The target is [ribosomal protein bS18]-alanine N-acetyltransferase.

Target sequence: MKTISTLTEHDLTKAFELELICHAIPWSKQTFFSNQGDRYLNFKITIDNQIAGFCICQQVADEANLFNIAIHPDFRKQGLAKALLNHLIDTLITIKSPCPISTLWLEVRQSNTPAIALYHAIGFNQITVRKNYYPTTDGKQEDAIIMAYTLAL

Starting nanobody, numbered sequentially along its chain: EVQLLESGGGEVQPGGSLRLSCAASGFTFGDYSMSWYRQAPGKQREWVSTISGEGITVYAESVKGRFTISRDNAKNTLYLQMSSLRAEDTAVYYCAKKGLGGPGGVTAELGYDYWGQGTLVTVKP

Predicted complex (target, then binder):
């Protein structure tokens, strides 16, 4: 049974395990645990009560930033990332306080072509490029693609 | 070019042990999380264990307490020590490196894992 719900403090140890499994260069434990709380719209997706994925999103004024999304490798190719992102977008559309959200932003490595394709399919558009934003493993840097989803009225 | 070469598979009796190795080249090995996956005949490939560049380990519930992942960054080698082996552990075991998805990016659905050729582990009945 697939369920999307709030990622809570109870979930953080298991969610951090997903961070380690899913990302080549994961967030530190401190960074992961600190990106929680009142300014965040963090969701998990569970399959039969097992956490299969999460997203981390921060609200600042009339904007939201998707900082992180991960899906457990055993649950890939089942549309779970799309489901999480659609849930986040649907939730953001309903926010009235402190003010309505106009834009959902994300940043993605230029080399992450599959993620960029997913974001385009959901409805994000490329807005700009941040030169040399992400470190690479050879001591060099890689550009970030800045994408935005414009929220409906 | 990323290259991953698994070795150490073979036939073993139930309750036995094997140590798998994965020789890695073409990237700065110590910076990356590395994983083991396995695929039994007729089943989907499944995640087994991950070790971060810092040495933090995570295990699938089915192998927790029986398998130990480790790495030797000086030798660019990933290991899986398997013990208390059972018939259900029979599979081709794959070493994997995640492609760069970047911190804060979407990697799981569209992540490009670099895979080795695999090494067969057979636990005899």
């Amino acid at each position: 049974m697939k369920t999307i719900s709030t990622l809570t403090e109870h979930d953080l140890t298991k969610a951090f395990e997903l961070e380690l499994i899913c990302h080549a260069i994961p967030w530190s434990k401190q960074t992961f645990f600190s990106n929680q709380g009142d300014r965040y719209l963090n969701f998990k997706i569970t399959i039969d009560n097992q956490i299969a994925g999460f997203c981390i999103c921060q609200q600042v004024a009339d904007e939201a930033n998707l900082f992180n999304i991960a899906i457990h490798p055993d649950f890939r190719k089942q549309g779970l990332a799309k489901a999480l992102l659609n849930h986040l977008i649907d939730t953001l559309i309903t926010i009235k306080s402190p003010c309505p959200i106009s834009t959902l932003w994300l940043e993605v490595r230029q080399s992450n072509t599959p993620a960029i394709a997913l974001y385009h399919a959901i409805g994000f558009n490329q807005i700009t490029v941040r030169k040399n934003y992400y470190p690479t493993t050879d001591g060099k840097q890689e550009d970030a693609i800045i994408m935005a989803y414009t929220l409906a009225l | 070019e990323v290259q991953l070469l698994e070795s150490g598979g073979g036939e073993v009796q139930p309750g036995g042990s094997l140590r798998l190795s994965c020789a890695a080249s073409g990237f700065t090995f110590g910076d990356y999380s590395m994983s083991w996956y396995r695929q039994a005949p007729g089943k989907q490939r499944e995640w087994v264990s991950t070790i971060s560049g810092e040495g933090i380990t995570v295990y699938a519930e089915s192998v927790k307490g029986r398998f130990t992942i480790s790495r030797d960054n000086a030798k660019n080698t990933l290991y899986l020590q398997m013990s208390s082996l059972r018939a259900e552990d029979t599979a081709v075991y794959y070493c994997a490196k995640k492609g760069l998805g970047g911190p804060g990016g979407v990697t799981a659905e569209l992540g490009y894992d670099y895979w080795g050729q695999g090494t067969l582990v057979t636990v005899k009945p």

All structures and binding effects described here are predicted by computation, and none has been measured.

## Mutant 1: G105F

The binder's Gly105, in CDR3, only brushes the target's His23, Ile69 and Tyr119. What does an aromatic ring do here?

Prediction: Computed affinity is about the same, so the starting design stays. Phe105 rests against target Phe67 and Glu107, but losses elsewhere, including binder Thr28's hydrogen bond, may offset this.

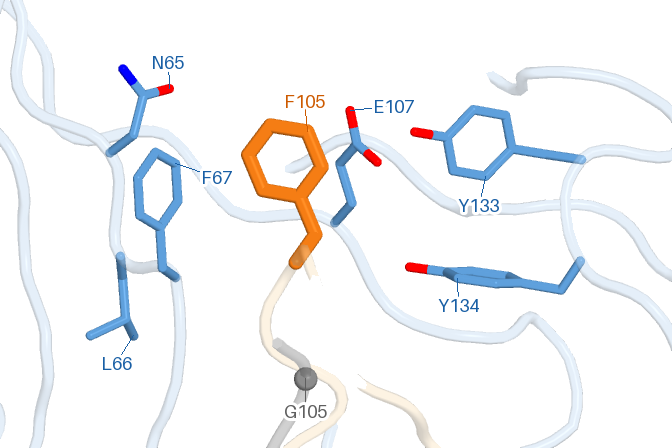
G105F near target Phe67 and Glu107, with the old binder overlaid on the new pose, the old side chain gray, the new orange and target residues blue. Only one of the repeated predictions is pictured each time, with dashes for its possible hydrogen bonds; the description keeps to bonds found in a majority of the models.

## Mutant 2: V58I, A108E, D113Y

Binder Val58 in CDR2 touches target Glu17, Leu20 and Ile21. In CDR3, Ala108 touches target Ile71 and hydrogen-bonds through its backbone to target Arg76, with which binder Asp113 forms a salt bridge. What if all three change?

Prediction: The combination is expected to hurt binding and is dropped. No reliable bound structure emerges. Losing the salt bridge may contribute, but the replacements cannot be judged separately.

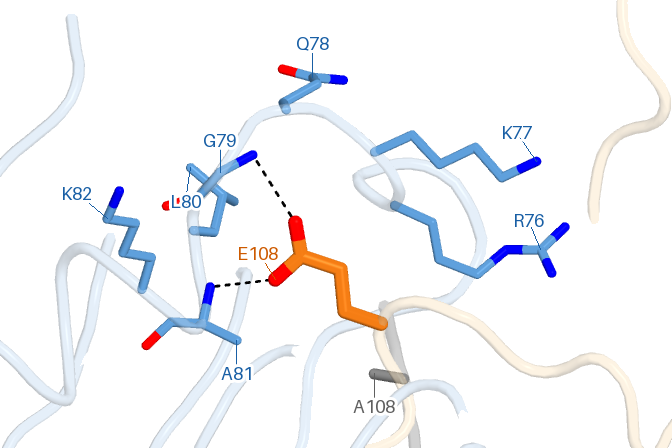
A108E beside the target stretch from Arg76 to Lys82.

## Mutant 3: S33D

Binder Ser33 in CDR1 shares a backbone-to-backbone hydrogen bond with target Ala24. How does aspartate fare?

Prediction: Predicted affinity falls sharply, and serine stays. The mutant cannot be placed with confidence. The close backbone pairing probably leaves little room or water for a charged group.

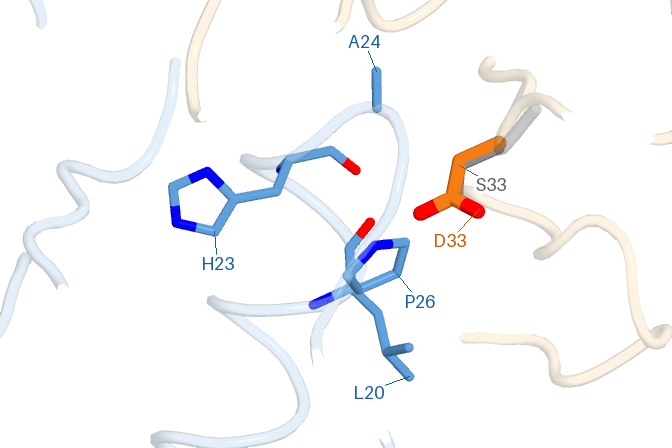
S33D overlaid on the earlier pose, near target His23, Ala24 and Pro26.

## Mutant 4: G105I

Binder Gly105 lies in light contact with target His23, Ile69 and Tyr119. What about a branched aliphatic side chain?

Prediction: The replacement is computed to be neutral and is not kept. Ile105 meets target Phe67, and the binder shifts, gaining hydrogen bonds to target Arg109 and Tyr119 while losing that to Thr137. As with phenylalanine, reaching Phe67 seems to bring no net benefit.

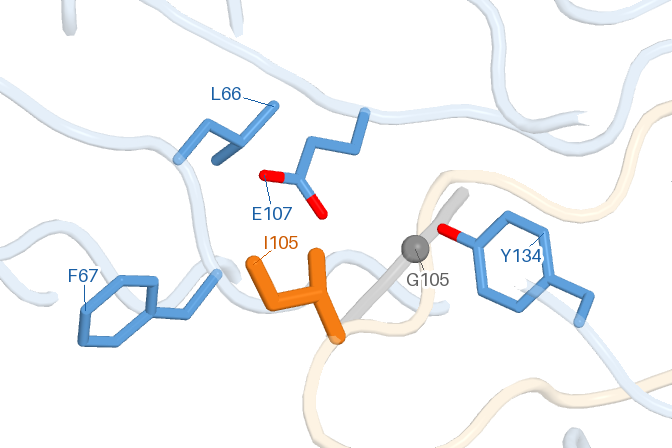
G105I near target Leu66 and Phe67, with the old binder overlaid on the new pose.

## Mutant 5: P103W, L110F, Y112V

In the binder's CDR3, Pro103 rests on target Tyr134, Leu110 on target Pro114, Ala115 and Leu118, and Tyr112 on target Pro114. What follows from resizing all three?

Prediction: The set is predicted to impair binding and is discarded. Its binding geometry is uncertain. Larger rings may crowd the site, or removing proline may loosen the loop.

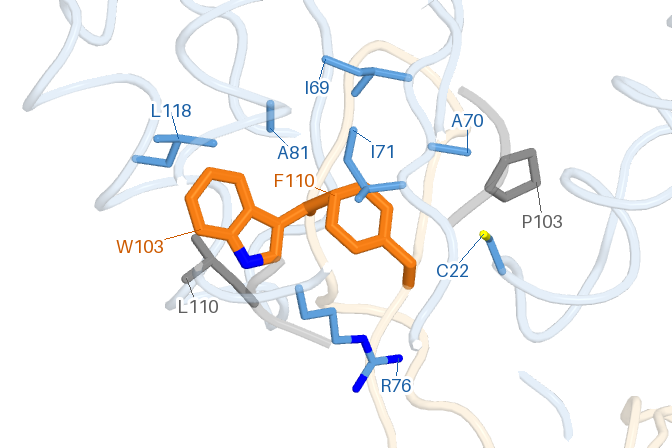
P103W and L110F overlaid on the earlier pose, with target Ile69, Ile71 and Leu118.

## Mutant 6: T107D

Binder Thr107 in CDR3 hydrogen-bonds to the backbone of target Cys22. What happens when a carboxylate replaces its hydroxyl?

Prediction: Predicted affinity rises, making this the best design so far. Asp107 lies against target Asn112 and hydrogen-bonds to it, while binder Thr28 loses its bond to target Thr137. An asparagine amide is a good donor for a carboxylate, so the new pairing may anchor the loop better.

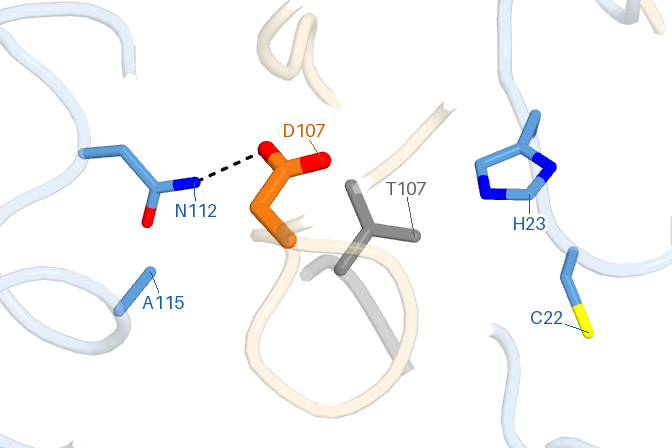
T107D with target Cys22, His23 and Asn112.

## Mutant 7: E109R

In the design carrying T107D, binder Glu109 in CDR3 touches target Ala81 and hydrogen-bonds to its backbone. What does reversing the charge do?

Prediction: It is computed to be strongly unfavorable, so glutamate stays. Arg109 leaves Ala81 for target His23. Ala81 sits near the start of a helix, where exposed backbone NH groups likely welcome a carboxylate and offer arginine little.

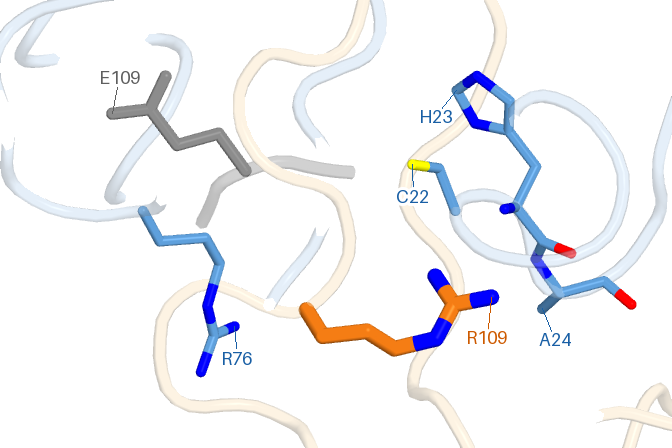
E109R near target His23 and Arg76, with the old binder overlaid on the new pose.

## Mutant 8: L110V

Binder Leu110 in CDR3 now leans on target Pro114. Does shortening it matter?

Prediction: Binding is expected to change little, and leucine is retained. Val110 still reaches Pro114, suggesting that either hydrophobic side chain suffices. New polar contacts elsewhere, including a salt bridge from binder Asp107 to target Arg76, bring no evident gain.

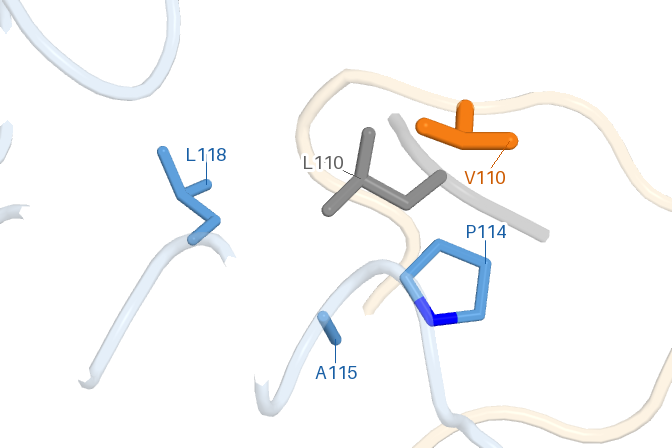
L110V with target Pro114, Ala115 and Leu118.

## Mutant 9: V58A, L100P, D107R

Binder Val58 touches target Glu17, Leu20 and Ile21. In CDR3, Leu100 contacts target Ile25, Arg109, Thr136 and Thr137, and binder Asp107 bonds to target Asn112. How does this triple replacement fare?

Prediction: It is expected to hurt binding badly and is set aside. No dependable pose is found. Reduced packing, a proline-constrained backbone and the charge reversal could each contribute.

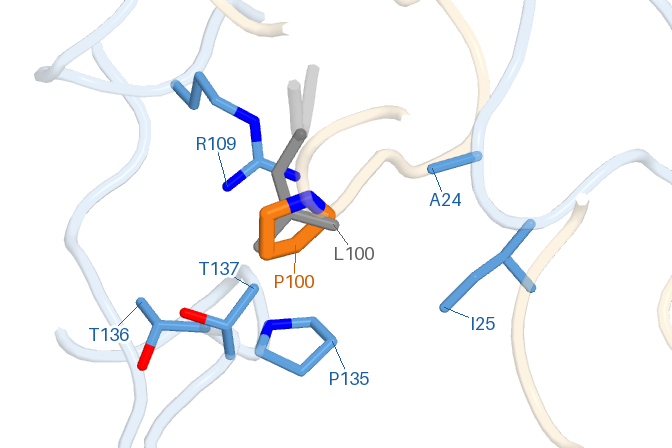
L100P with target Ile25, Arg109, Thr136 and Thr137.

## Mutant 10: A108L

Binder Ala108 in CDR3 now sits against target Ala70. What does a larger hydrophobic side chain do?

Prediction: Predicted affinity holds roughly steady, and alanine stays. Leu108 reaches target Ile69, Ala115, Leu118 and Tyr119. These neighbors suit leucine chemically, so the contacts do not explain the lack of gain.

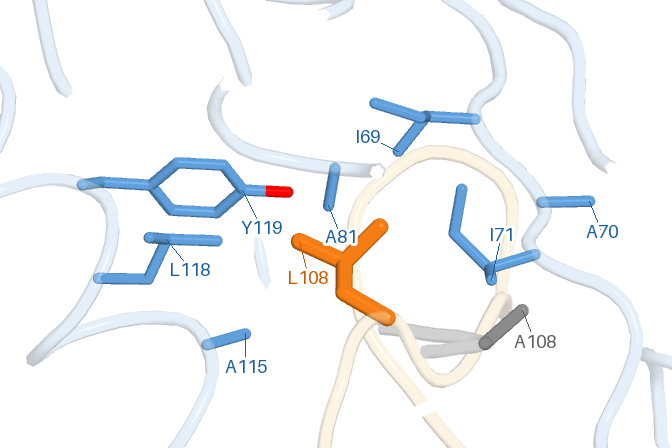
A108L among target Ile69, Ala70, Ala115, Leu118 and Tyr119.

## Mutant 11: G104Y, G105Y, D113Y

In the binder's CDR3, the Gly104 backbone hydrogen-bonds to target Asn68, and Gly105 grazes target His23, Asn68 and Ile69. Binder Asp113 pairs with target Arg76. What if all three become tyrosine?

Prediction: The set is computed to be unfavorable and is not kept. The binder shifts: Tyr104 meets target Asn112, while the other new rings make only glancing contact. The salt bridge disappears, a plausible cost, although D113Y is not isolated here or in mutant 2.

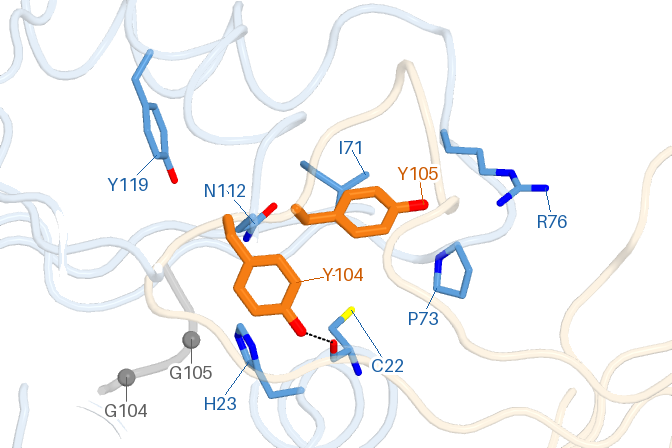
G104Y and G105Y with target Ile71, Arg76 and Asn112, the old binder overlaid on the new pose.

## Mutant 12: G101D

Binder Gly101 in CDR3 hydrogen-bonds through its backbone to target Arg109. What does adding an acidic side chain do?

Prediction: G101D is predicted to improve binding and joins T107D in the best design so far. Asp101 keeps the backbone bond and adds a hydrogen bond to target His23. The gain probably comes from recruiting a new partner without giving up the old one.

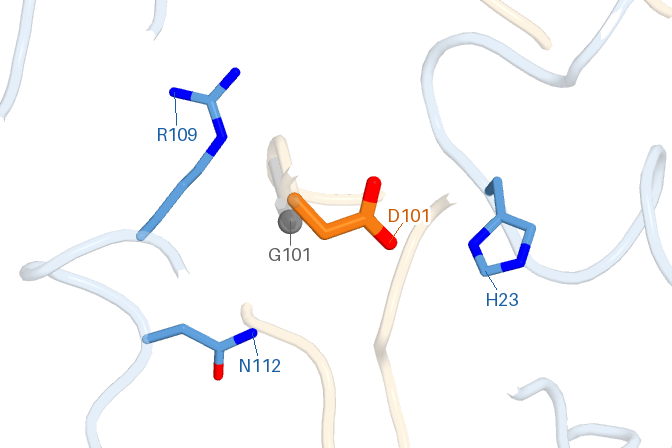
G101D with target His23, Arg109 and Asn112.

## Mutant 13: S33A, K98R, G99A

Binder Ser33 pairs with the backbone of target Ala24, which Gly99 of CDR3 just brushes. Binder Lys98 touches target Cys22, His23 and Ala24, near the target's positively charged Arg76. What do these three replacements do together?

Prediction: They are expected to help binding, and all are carried forward. Ala33 keeps the backbone pairing and adds contact with target Pro26. Arg98 retains lysine's contacts and hydrogen-bonds to the Cys22 backbone, though it remains near Arg76. Ala99 still makes little contact. The new packing and hydrogen bond are both plausible causes, but the credit cannot be divided.

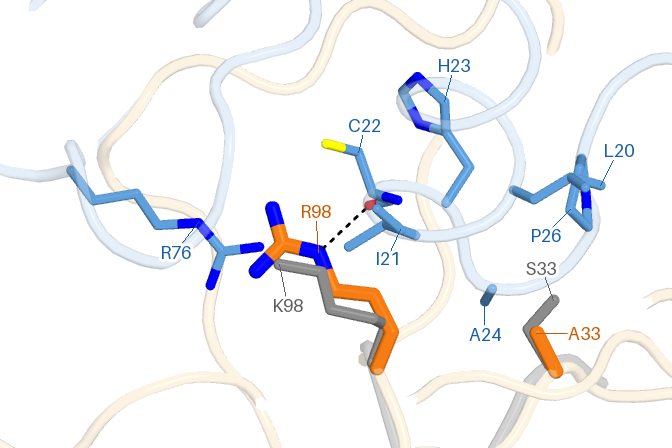
K98R and S33A with target Cys22, Ala24, Pro26 and Arg76.

## Mutant 14: T50W

Binder Thr50 in CDR2 rests against target Ile21. How does tryptophan fare in its place?

Prediction: Predicted affinity falls steeply, so threonine stays. No trustworthy complex is obtained. Ile21 is already flanked by binder Trp47 and Val58, so another large ring probably lacks room.

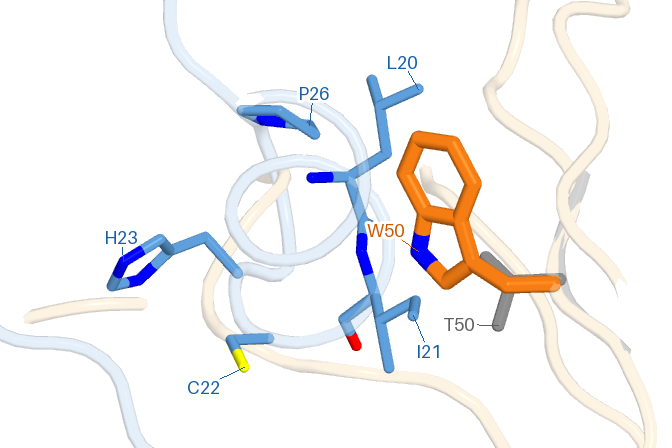
T50W overlaid on the earlier pose, near target Leu20, Ile21 and Pro26.

## Mutant 15: F27N, T50W, R98Y

Binder Phe27 in CDR1 touches target Thr137, and binder Thr50 touches target Ile21. Binder Arg98 lies along target Cys22 to Ala24, bonding to the backbone. What results from replacing all three?

Prediction: The combination is predicted to impair binding severely and is discarded. Its pose is unresolved. T50W is very unfavorable alone and could account for this, leaving the other replacements hard to judge.

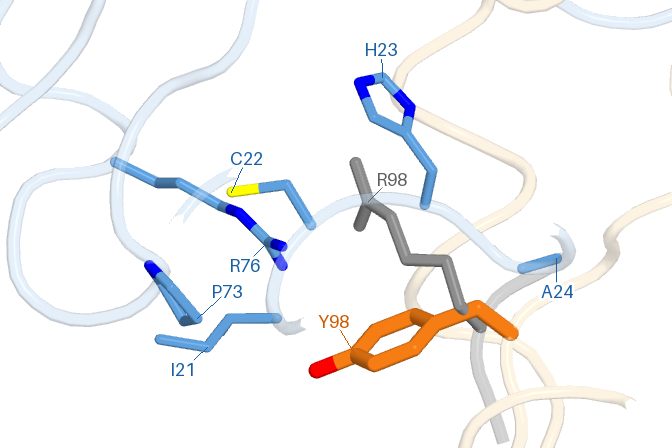
R98Y overlaid on the earlier pose, near target Cys22, His23, Ala24 and Arg76.

## Mutant 16: R98G

Binder Arg98 contacts target Cys22, His23 and Ala24, but also sits near the like charge of target Arg76. What happens without its side chain?

Prediction: Removal is computed to be highly unfavorable, and arginine stays. Gly98 scarcely reaches Ala24, and binder Val58 and Leu100 lose contact with target Leu20 and Ile25, respectively. Arginine's packing and hydrogen bond apparently outweigh any repulsion.

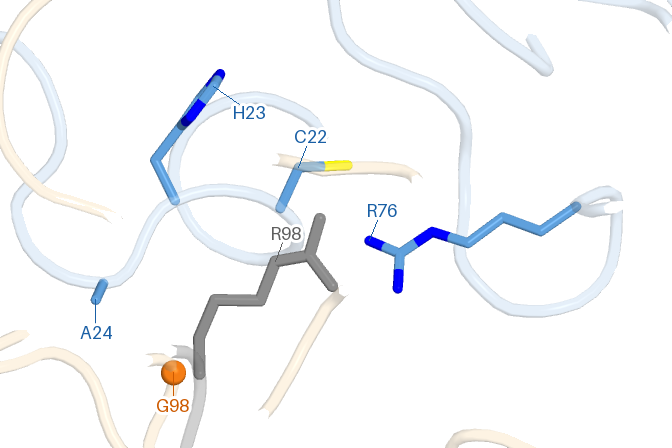
R98G with target Cys22, His23, Ala24 and Arg76.

## What the predictions favor

The best design overall is mutant 13, which carries S33A, K98R, G99A, G101D and T107D. Its modelled interface is confident, and it is predicted to bind far better than the starting nanobody.

Final sequence: EVQLLESGGGEVQPGGSLRLSCAASGFTFGDYAMSWYRQAPGKQREWVSTISGEGITVYAESVKGRFTISRDNAKNTLYLQMSSLRAEDTAVYYCAKRALDGPGGVDAELGYDYWGQGTLVTVKP

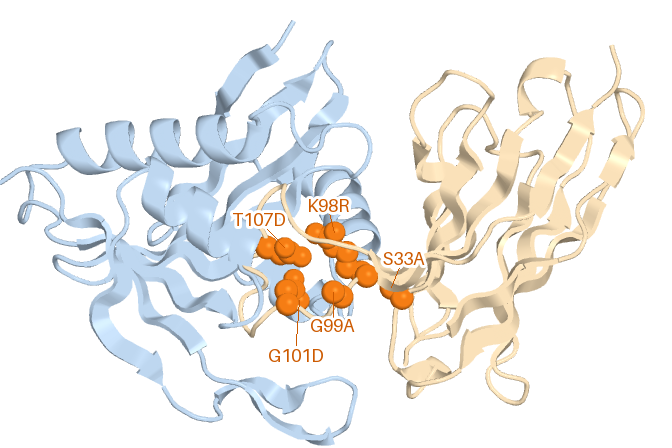
The whole final complex, with the target pale blue, the binder pale orange and side chains that differ from the start as orange spheres.

The predictions favor a CDR3 with well-placed acidic side chains: Asp101 for target His23, Glu109 for the target backbone at Gly79 to Ala81, and probably Asp113 for target Arg76. Aspartate is also favored at binder position 107, although its bond to target Asn112 is not seen in the final model.

Around target Cys22 to Pro26, they favor a long side chain such as arginine at binder position 98 and a small, uncharged one at 33. Binder Trp47, Thr50 and Val58 pack around target Ile21, while binder Leu100 supplies hydrophobic contact with target Ile25.

They argue against aspartate at binder position 33, tryptophan at 50, glycine at 98 and arginine at 109. Extra hydrophobic bulk at 105 or 108 adds contacts without raising predicted affinity.